# Antibody Fv variants against a DUF6966 domain-containing protein

Our target was a DUF6966 domain-containing protein from Gammaproteobacteria. Its binding site combined a glycine-rich loop with neighbouring helices that presented aromatic, aliphatic and charged side chains.

The target sequence: MYENIRVQLTEMISLLEDEKSDWWVKHFKRALSAFDSNEFLNCANIIMAGSGGIGSLNDLVLGQSTNAKGEFCWKANADELNQKYKHLLGELYAFSKSVQKGS

The starting antibody Fv: VH: QVQLVQSGAEVKKPGSSVKVSCKASGGTLNDYDVHWVRQAPGQGLEYLGYINIFFDIDNYNEKFKGRVTITADKSTSTAYMELSSLRSEDTAVYYCARDGPRGRGHGAYYWGQGTMVTVSS VL: DVVMTQSPLSLPVTLGQPASISCRSSQSLVFYDGIVTLYWFQQRPGQSPRRLIYKGSERDSGVPDRFSGSGSGTDFTLKISRVEAEDVGVYYCMQTLENPVTFGQGTKLEIK

A model of the two together, with the target as the first chain:
């Protein structure tokens, strides 16, 4: 039973859409498509392909912005965004490792 | 200000193992990928693998599969790389690296000073 | 593995003159959103690598504006508009599109 995983995938996609992380939005939409086709190993493989390495999902930081001078700054809710992101990612990694191990 | 400090140089015999440490000061390793890269004398850079403690994720370059182990200690904010069954070809400087300050430039921004590992009979 | 090929491997340059380093990948480094997964590093003699360029063309904070990265797909270039003595070292390109992460062979820049 993986019903909570679908919810977490859709929440991740929504979060990344709001943060304009278009590359990762498409990544997780591919994972969701595999999930909806009952291809759980493929879904897990897609999720884990984004893990590790330089510039991976582990390196992604949300809540980035620029001020009126064009200088980097953090959104007021950046800590909350990143906490939600890390929670969702951790759950999706745990699911993916479980599916890969059971294959 | 984040600094990565690695353990000191080591001289090892073929067939033995080496464990190199990488400790963060002025920051933490616990929520970041910690990457390991090596460089043989006069040669280029070669990627070994990474660990992320928070996500319980690691990955190794298949070239080193079975010989490299990357671990970490969250309480001391220290990462470790162990290479076993050492050969003379493993003589190199071993670097750890962590991503940079929050912003759009993540990945391998902070580098340790390197640890020379010499494998000789 | 994605193969990264640099040229030239040795680059003697007269102080104050431009320098150009090429990096070619065995496959495109562009992902779905046009994100370029190509980086440039500088390693001065006796020092650890220092990242100069990320996403193919974005300079890191503190990197002089005489350094610029460009390119698309499989062909990338690092340019130094006016070489200074402190630029001596080895320059590496690196890709993160696919595991394992791979580097070019390095280009040794020397003042002639």
């Amino acid at each position: 039973m993986y019903e909570n995983i679908r919810v977490q995938l859709t929440e991740m996609i929504s979060l990344l859409e709001d943060e304009k992380s278009d590359w990762w939005v498409k990544h997780f939409k591919r994972a969701l498509s595999a999930f909806d086709s009952n291809e759980f190993l493929n879904c897990a493989n897609i999720i884990m392909a984004g893990s590790g390495g330089i510039g991976s999902l582990n390196d992604l930081v949300l809540g980035q912005s620029t001020n009126a001078k064009g200088e980097f700054c953090w959104k007021a809710n950046a800590d909350e965004l990143n906490q939600k992101y890390k929670h969702l990612l951790g759950e999706l990694y745990a699911f993916s490792k479980s599916v890969q191990k059971g294959s | 200000q984040v600094q990565l400090v690695q353990s000191g140089a080591e001289v090892k015999k073929p067939g033995s193992s080496v464990k190199v440490s990488c400790k963060a000061s002025g920051g933490t390793l616990n929520d970041y990928d910690v990457h390991w890269v090596r460089q043989a004398p006069g040669q280029g850079l070669e990627y070994l693998g990474y660990i992320n403690i928070f996500f319980d994720i690691d990955n190794y370059n298949e070239k080193f599969k079975g010989r490299v182990t990357i671990t970490a200690d969250k309480s001391t904010s220290t990462a470790y790389m162990e290479l076993s069954s050492l050969r003379s070809e493993d003589t190199a400087v071993y670097y750890c690296a962590r991503d940079g300050p929050r912003g759009r430039g993540h990945g391998a921004y902070y580098w340790g000073q390197g640890t020379m590992v010499t494998v000789s009979s | 593995d994605v193969v990264m090929t640099q040229s030239p491997l040795s680059l003697p340059v007269t102080l104050g003159q431009p320098a150009s380093i090429s990096c070619r990948s065995s496959q495109s480094l562009v992902f779905y959103d046009g994100i370029v997964t190509l980086y440039w590093f500088q390693q001065r003699p006796g020092q650890s690598p220092r990242r100069l360029i990320y996403k193919g063309s974005e300079r890191d904070s503190g990197v002089p504006d005489r350094f610029s990265g460009s390119g698309s797909g499989t062909d990338f270039t690092l340019k130094i508009s006016r070489v200074e003595a402190e630029d001596v070292g080895v320059y590496y390109c690196m890709q993160t599109l696919e595991n394992p992460v791979t580097f070019g062979q390095g280009t040794k820049l020397e003042i002639k």

All structures and outcomes here came from computational prediction, and none was confirmed by experiment. Numbering is sequential along each chain. Antibody residues are marked heavy or light, and all others belong to the target.

In the starting model, heavy CDR-H2 lay against the helix running from K86 to K97, while the light chain touched W23 and the loop residue I54. Each trial made one edit to the best design so far, which we will call the baseline.

Trial 1. Heavy F54I scored far below the baseline. The phenylalanine, in CDR-H2, had rested against K86, and with isoleucine the complex could not be modelled reliably. A flat ring may cover the lysine's hydrocarbon stem better than a branched side chain, but there were no dependable new contacts to check this against.

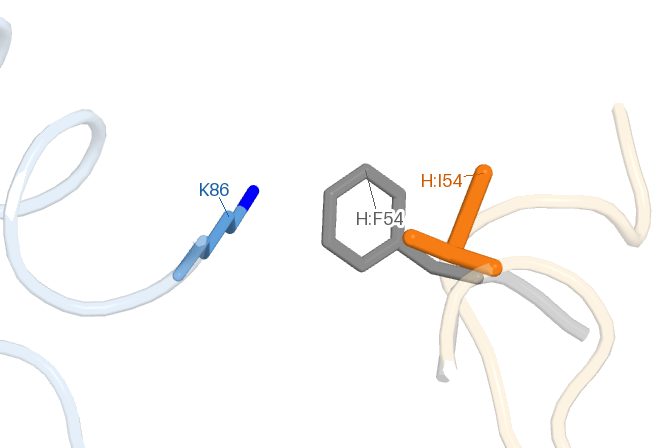
Heavy F54I beside target K86, with the old side chain in gray, the new one in orange and the target in blue. Here and below, any dashes link polar atoms that lie close in one sampled model; a bond that most other predictions lack is treated as absent in the text.

Trial 2. Heavy G103V scored about level with the baseline and was not kept. This CDR-H3 glycine had only grazed Q64 and W74, and valine brushed D59 and V61 instead, while light F31 gained contact with G55. The position seemed too peripheral for the added bulk to matter.

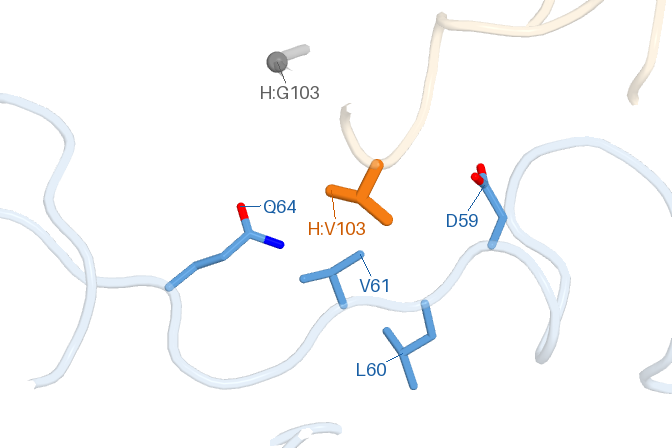
Heavy G103V with target D59, L60, V61 and Q64, the old binder superimposed on the new pose.

Trial 3. Light Y32F underperformed the baseline in silico. The CDR-L1 tyrosine had leaned on W23, and the variant had no trustworthy placement on the target. Since only the hydroxyl was removed, that group probably contributed something, although the starting contacts did not show what.

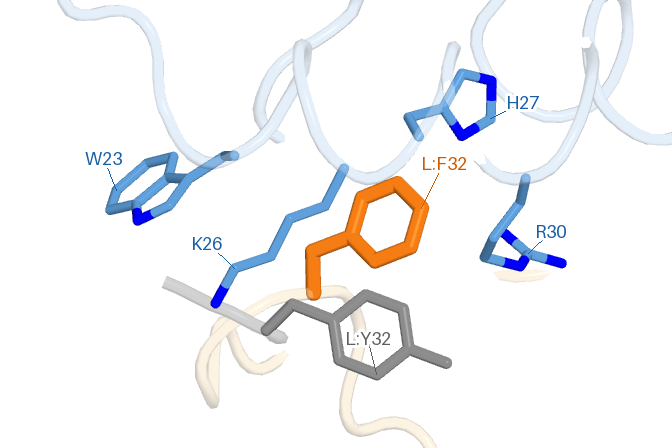
Light Y32F near target W23, K26, H27 and R30.

Trial 4. Light T96D scored far above the baseline and was carried forward. In CDR-L3, threonine had simply touched I54, whereas aspartate sat against G53 and hydrogen bonded to the I54 backbone. Elsewhere, light Y32 gained packing and a backbone hydrogen bond at G55, and heavy R102 bonded to the N58 backbone. Glycine-rich loops leave their main chain accessible, and a carboxylate is a good partner for backbone NH groups, so the edit may have seated the whole loop better.

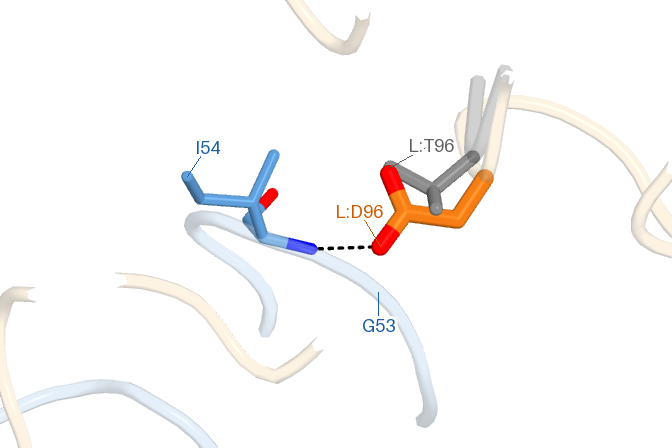
Light T96D with target G53 and I54, the old binder superimposed on the new pose.

Trial 5. Light V101F outperformed the baseline in silico and joined light T96D in the design. Valine, also in CDR-L3, had made no consistent contact, but phenylalanine reached G52 and G53, and heavy Y50 gained a hydrogen bond to the S51 backbone. Glycines let a ring lie close to the main chain, and the larger residue plausibly filled space that valine had left open.

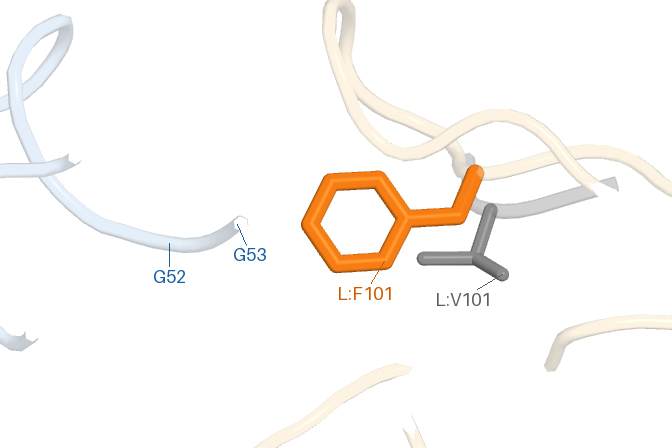
Light V101F beside target G52 and G53.

Trial 6. With light Y32V, the design scored below the baseline. By now the tyrosine lay against W23, W24 and G55 and hydrogen bonded to W24 and the G55 backbone. Valine still touched both tryptophans but gave up G55 and both bonds, and heavy Y50 lost its bond to the S51 backbone. Hydrophobic contact alone was apparently an incomplete substitute.

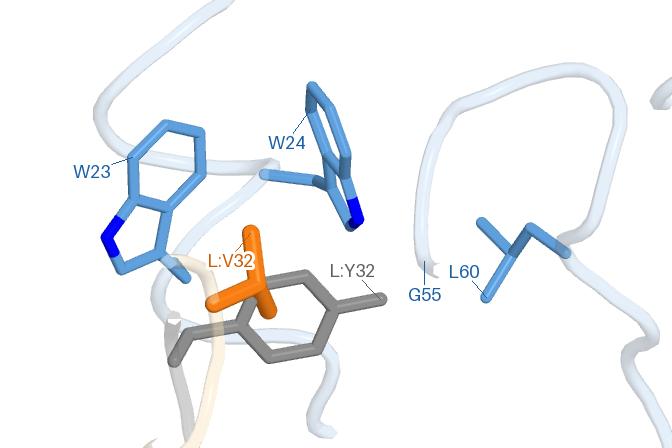
Light Y32V among target W23, W24, G55 and L60.

Trial 7. Heavy Y50N underperformed in silico. This CDR-H2 tyrosine had covered G52 and hydrogen bonded to both the side chain and backbone of S51. Asparagine held no stable contact, probably because its polar group sat on too short a side chain to reach the loop.

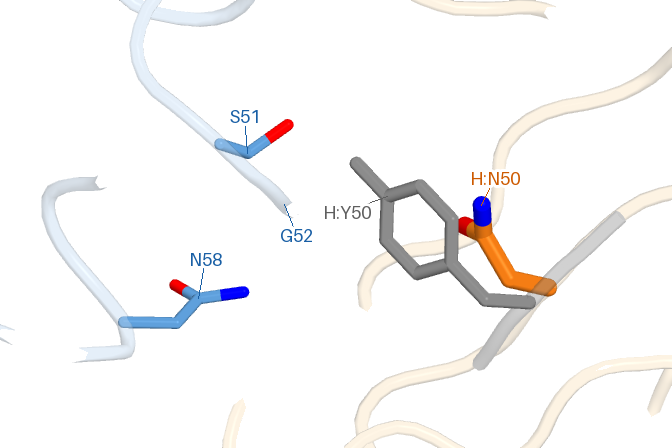
Heavy Y50N with target S51, G52 and N58.

Trial 8. Heavy D33H, in CDR-H1, scored far below the baseline. Histidine hydrogen bonded to N58, as aspartate had, and added packing against I54 and N58. However, heavy Y50 lost both bonds to S51, and light T37 lost touch with I54. The bulkier ring may have made its own contacts at the price of disturbing the fit around the loop.

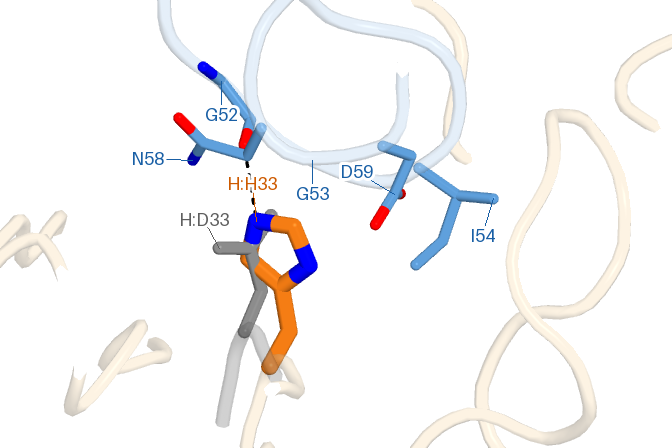
Heavy D33H near target G52, G53, I54, N58 and D59.

Trial 9. Heavy I57F underperformed the baseline in silico by a wide margin. In CDR-H2, isoleucine had nestled against M48, Y93 and K97. Phenylalanine kept all three and added S51, while heavy D31 gained a salt bridge to K86. These contacts did not explain the drop, though the ring may have fitted the space poorly.

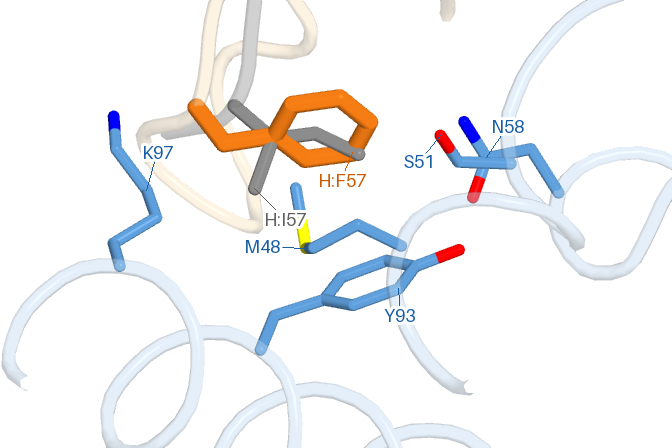
Heavy I57F among target M48, S51, N58, Y93 and K97.

Trial 10. Light D96S scored below the baseline, so aspartate stayed. Serine preserved the hydrogen bond to the I54 backbone, and light Y39 added another, but the packing against G53 disappeared. Aspartate's advantage therefore seemed to go beyond that one bond, perhaps to its charge or its fit against the glycine.

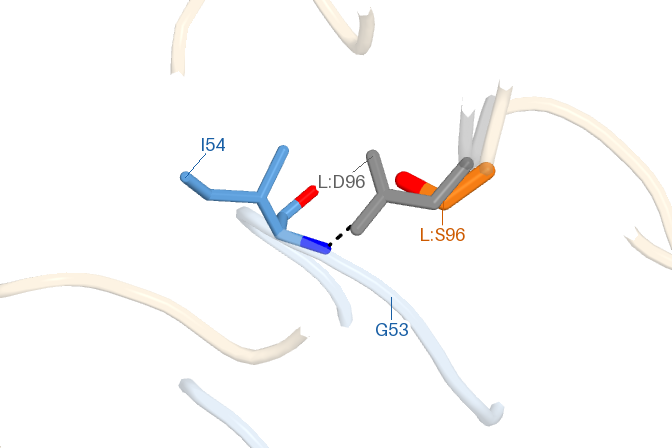
Light D96S beside target G53 and I54.

Trial 11. Light F31W roughly matched the baseline in silico and was not adopted. Phenylalanine, in CDR-L1, had contacted W23, W24 and G55. Tryptophan kept the last two and traded W23 for I54 and S56, suggesting that either aromatic could serve on this surface.

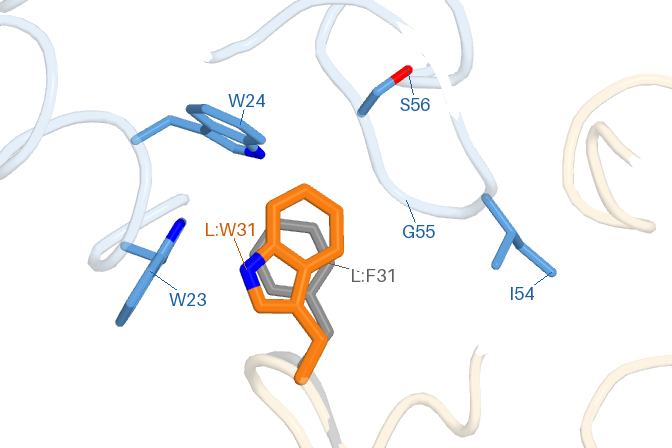
Light F31W with target W23, W24, I54, G55 and S56.

Trial 12. Light Y32S scored far below the baseline. Serine retained only the W23 contact, losing tyrosine's packing and hydrogen bonds at W24 and G55. Although light D96 gained contact with I54, light F101 slipped off G52 and heavy Y50 lost its S51 backbone bond. Taken with the phenylalanine and valine variants, this suggested that the position needed both the ring and a hydroxyl held at its far end.

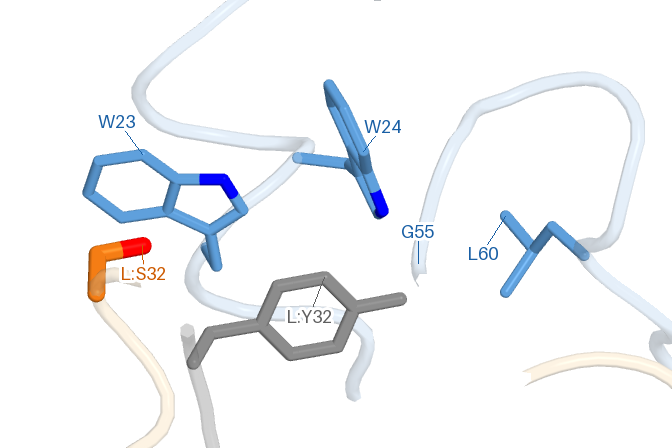
Light Y32S among target W23, W24, G55 and L60.

Trial 13. The heavy Y50V variant underperformed in silico. Tyrosine's bonds to S51 and its contact with G52 vanished, and valine found no lasting partner. A short polar residue and a short hydrophobic one had now fared alike, which pointed to reach as a likely requirement.

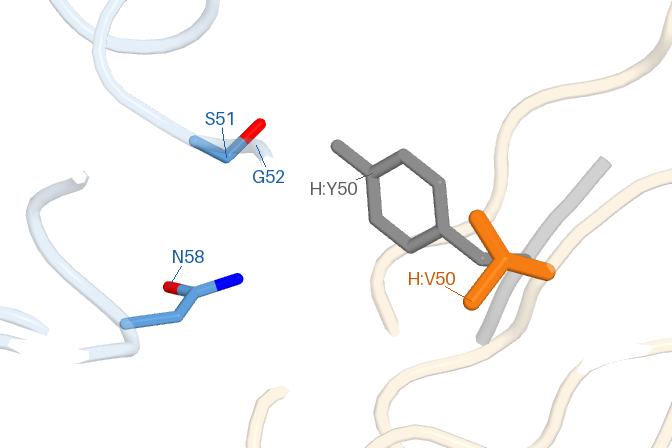
Heavy Y50V with target S51, G52 and N58.

Trial 14. Heavy F55G scored far below the baseline. This CDR-H2 ring had been tucked among N58, K86, L89, G90 and Y93, and without it the prediction settled on no reliable arrangement. The edit probably removed a hydrophobic anchor, and glycine may also have loosened the antibody loop.

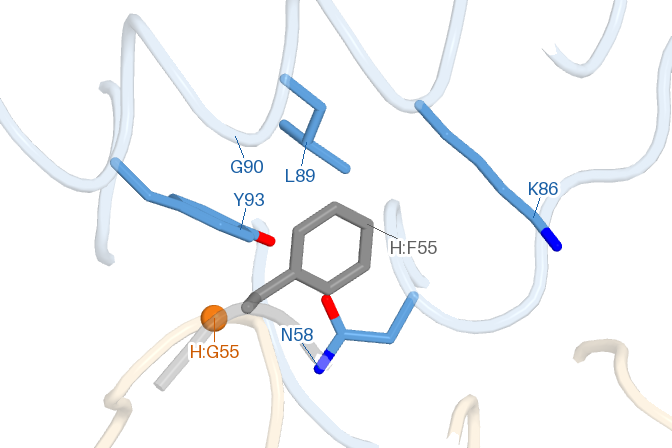
Heavy F55G with target N58, K86, L89, G90 and Y93, the variant superimposed on the earlier design's pose.

Trial 15. Heavy D58E outperformed the baseline in silico and was carried forward. The CDR-H2 aspartate had lacked a consistent partner, whereas glutamate formed a salt bridge with K97. The charge was unchanged, so one extra methylene apparently brought the carboxylate within range of the lysine.

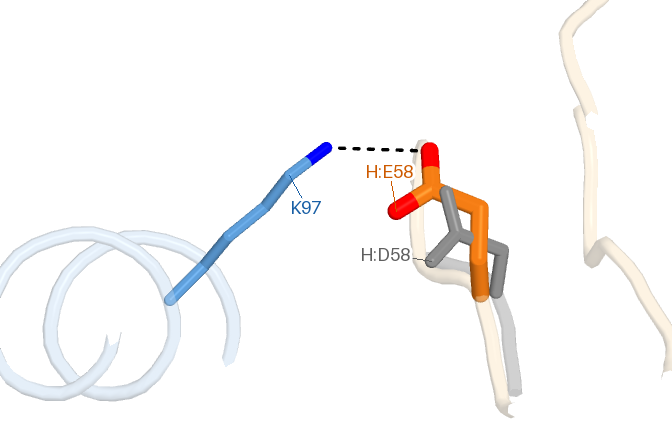
Heavy D58E beside target K97.

Trial 16. With heavy D56W, the design scored far below the baseline. This CDR-H2 aspartate had held K97 through a salt bridge and a backbone hydrogen bond. Tryptophan made no persistent contact, and heavy H106 lost a hydrogen bond to D59. A bulky neutral ring seemed ill suited to this charged spot, even with heavy E58 nearby.

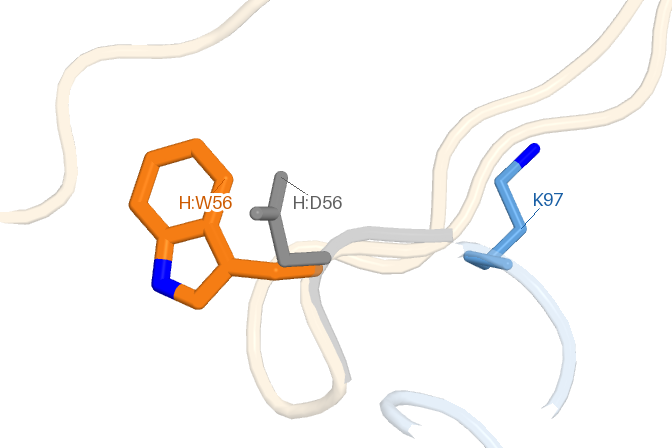
Heavy D56W beside target K97.

Trial 17. Heavy I57F, now tried alongside heavy E58, again underperformed heavily in silico. Isoleucine had touched M48 and Y93, and phenylalanine added S51 and K97, while heavy D56 lost its salt bridge to K97. That loss had not appeared in trial 9, so it could not account for both results. An awkward fit of the ring remained a possible common cause.

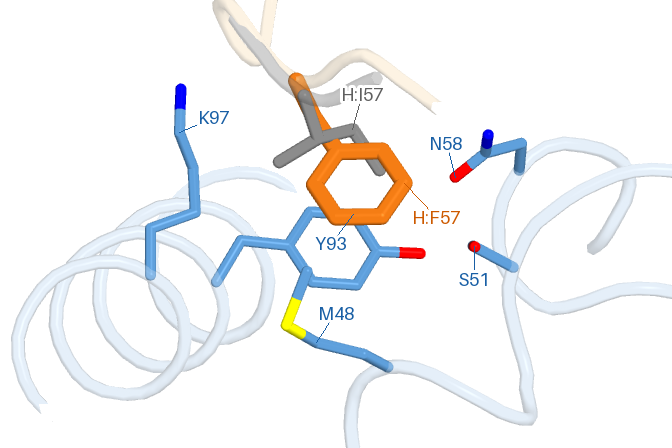
Heavy I57F with target M48, S51, N58, Y93 and K97.

The best design overall came from trial 15 and combined light T96D, light V101F and heavy D58E. It scored far above the start, and its interface was predicted with confidence.

Its sequence: VH: QVQLVQSGAEVKKPGSSVKVSCKASGGTLNDYDVHWVRQAPGQGLEYLGYINIFFDIENYNEKFKGRVTITADKSTSTAYMELSSLRSEDTAVYYCARDGPRGRGHGAYYWGQGTMVTVSS VL: DVVMTQSPLSLPVTLGQPASISCRSSQSLVFYDGIVTLYWFQQRPGQSPRRLIYKGSERDSGVPDRFSGSGSGTDFTLKISRVEAEDVGVYYCMQDLENPFTFGQGTKLEIK

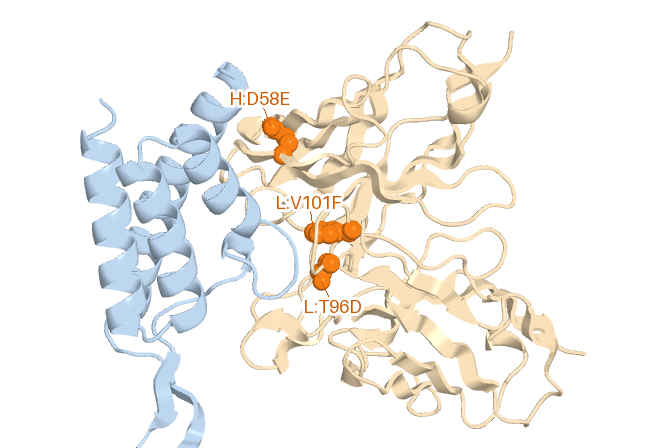
The whole final complex, with the target in pale blue, the binder in pale orange and the side chains that differ from the start as orange spheres.

So what did this target want from a binder? Along the loop from S51 to G55, the predictions favored side chains that could reach the backbone: a carboxylate at light 96, an aromatic ring at light 101 and tyrosine at heavy 50. Beside W23 and W24, they favored tyrosine at light 32, offering both packing and hydrogen bonds, while light 31 accepted phenylalanine or tryptophan.

On the helical surface, the predictions favored phenylalanines at heavy 54 and 55, isoleucine at heavy 57 against M48 and Y93, and aspartate at heavy 33 for N58. K97 was best served by two acids, aspartate at heavy 56 and the longer glutamate at heavy 58. The models argued against shrinking the contacting aromatics and against putting rings at heavy 33, 56 or 57. Extra contacts alone were a poor guide, and predicted binding improved where a side chain reached a suitable partner while its neighbours kept theirs.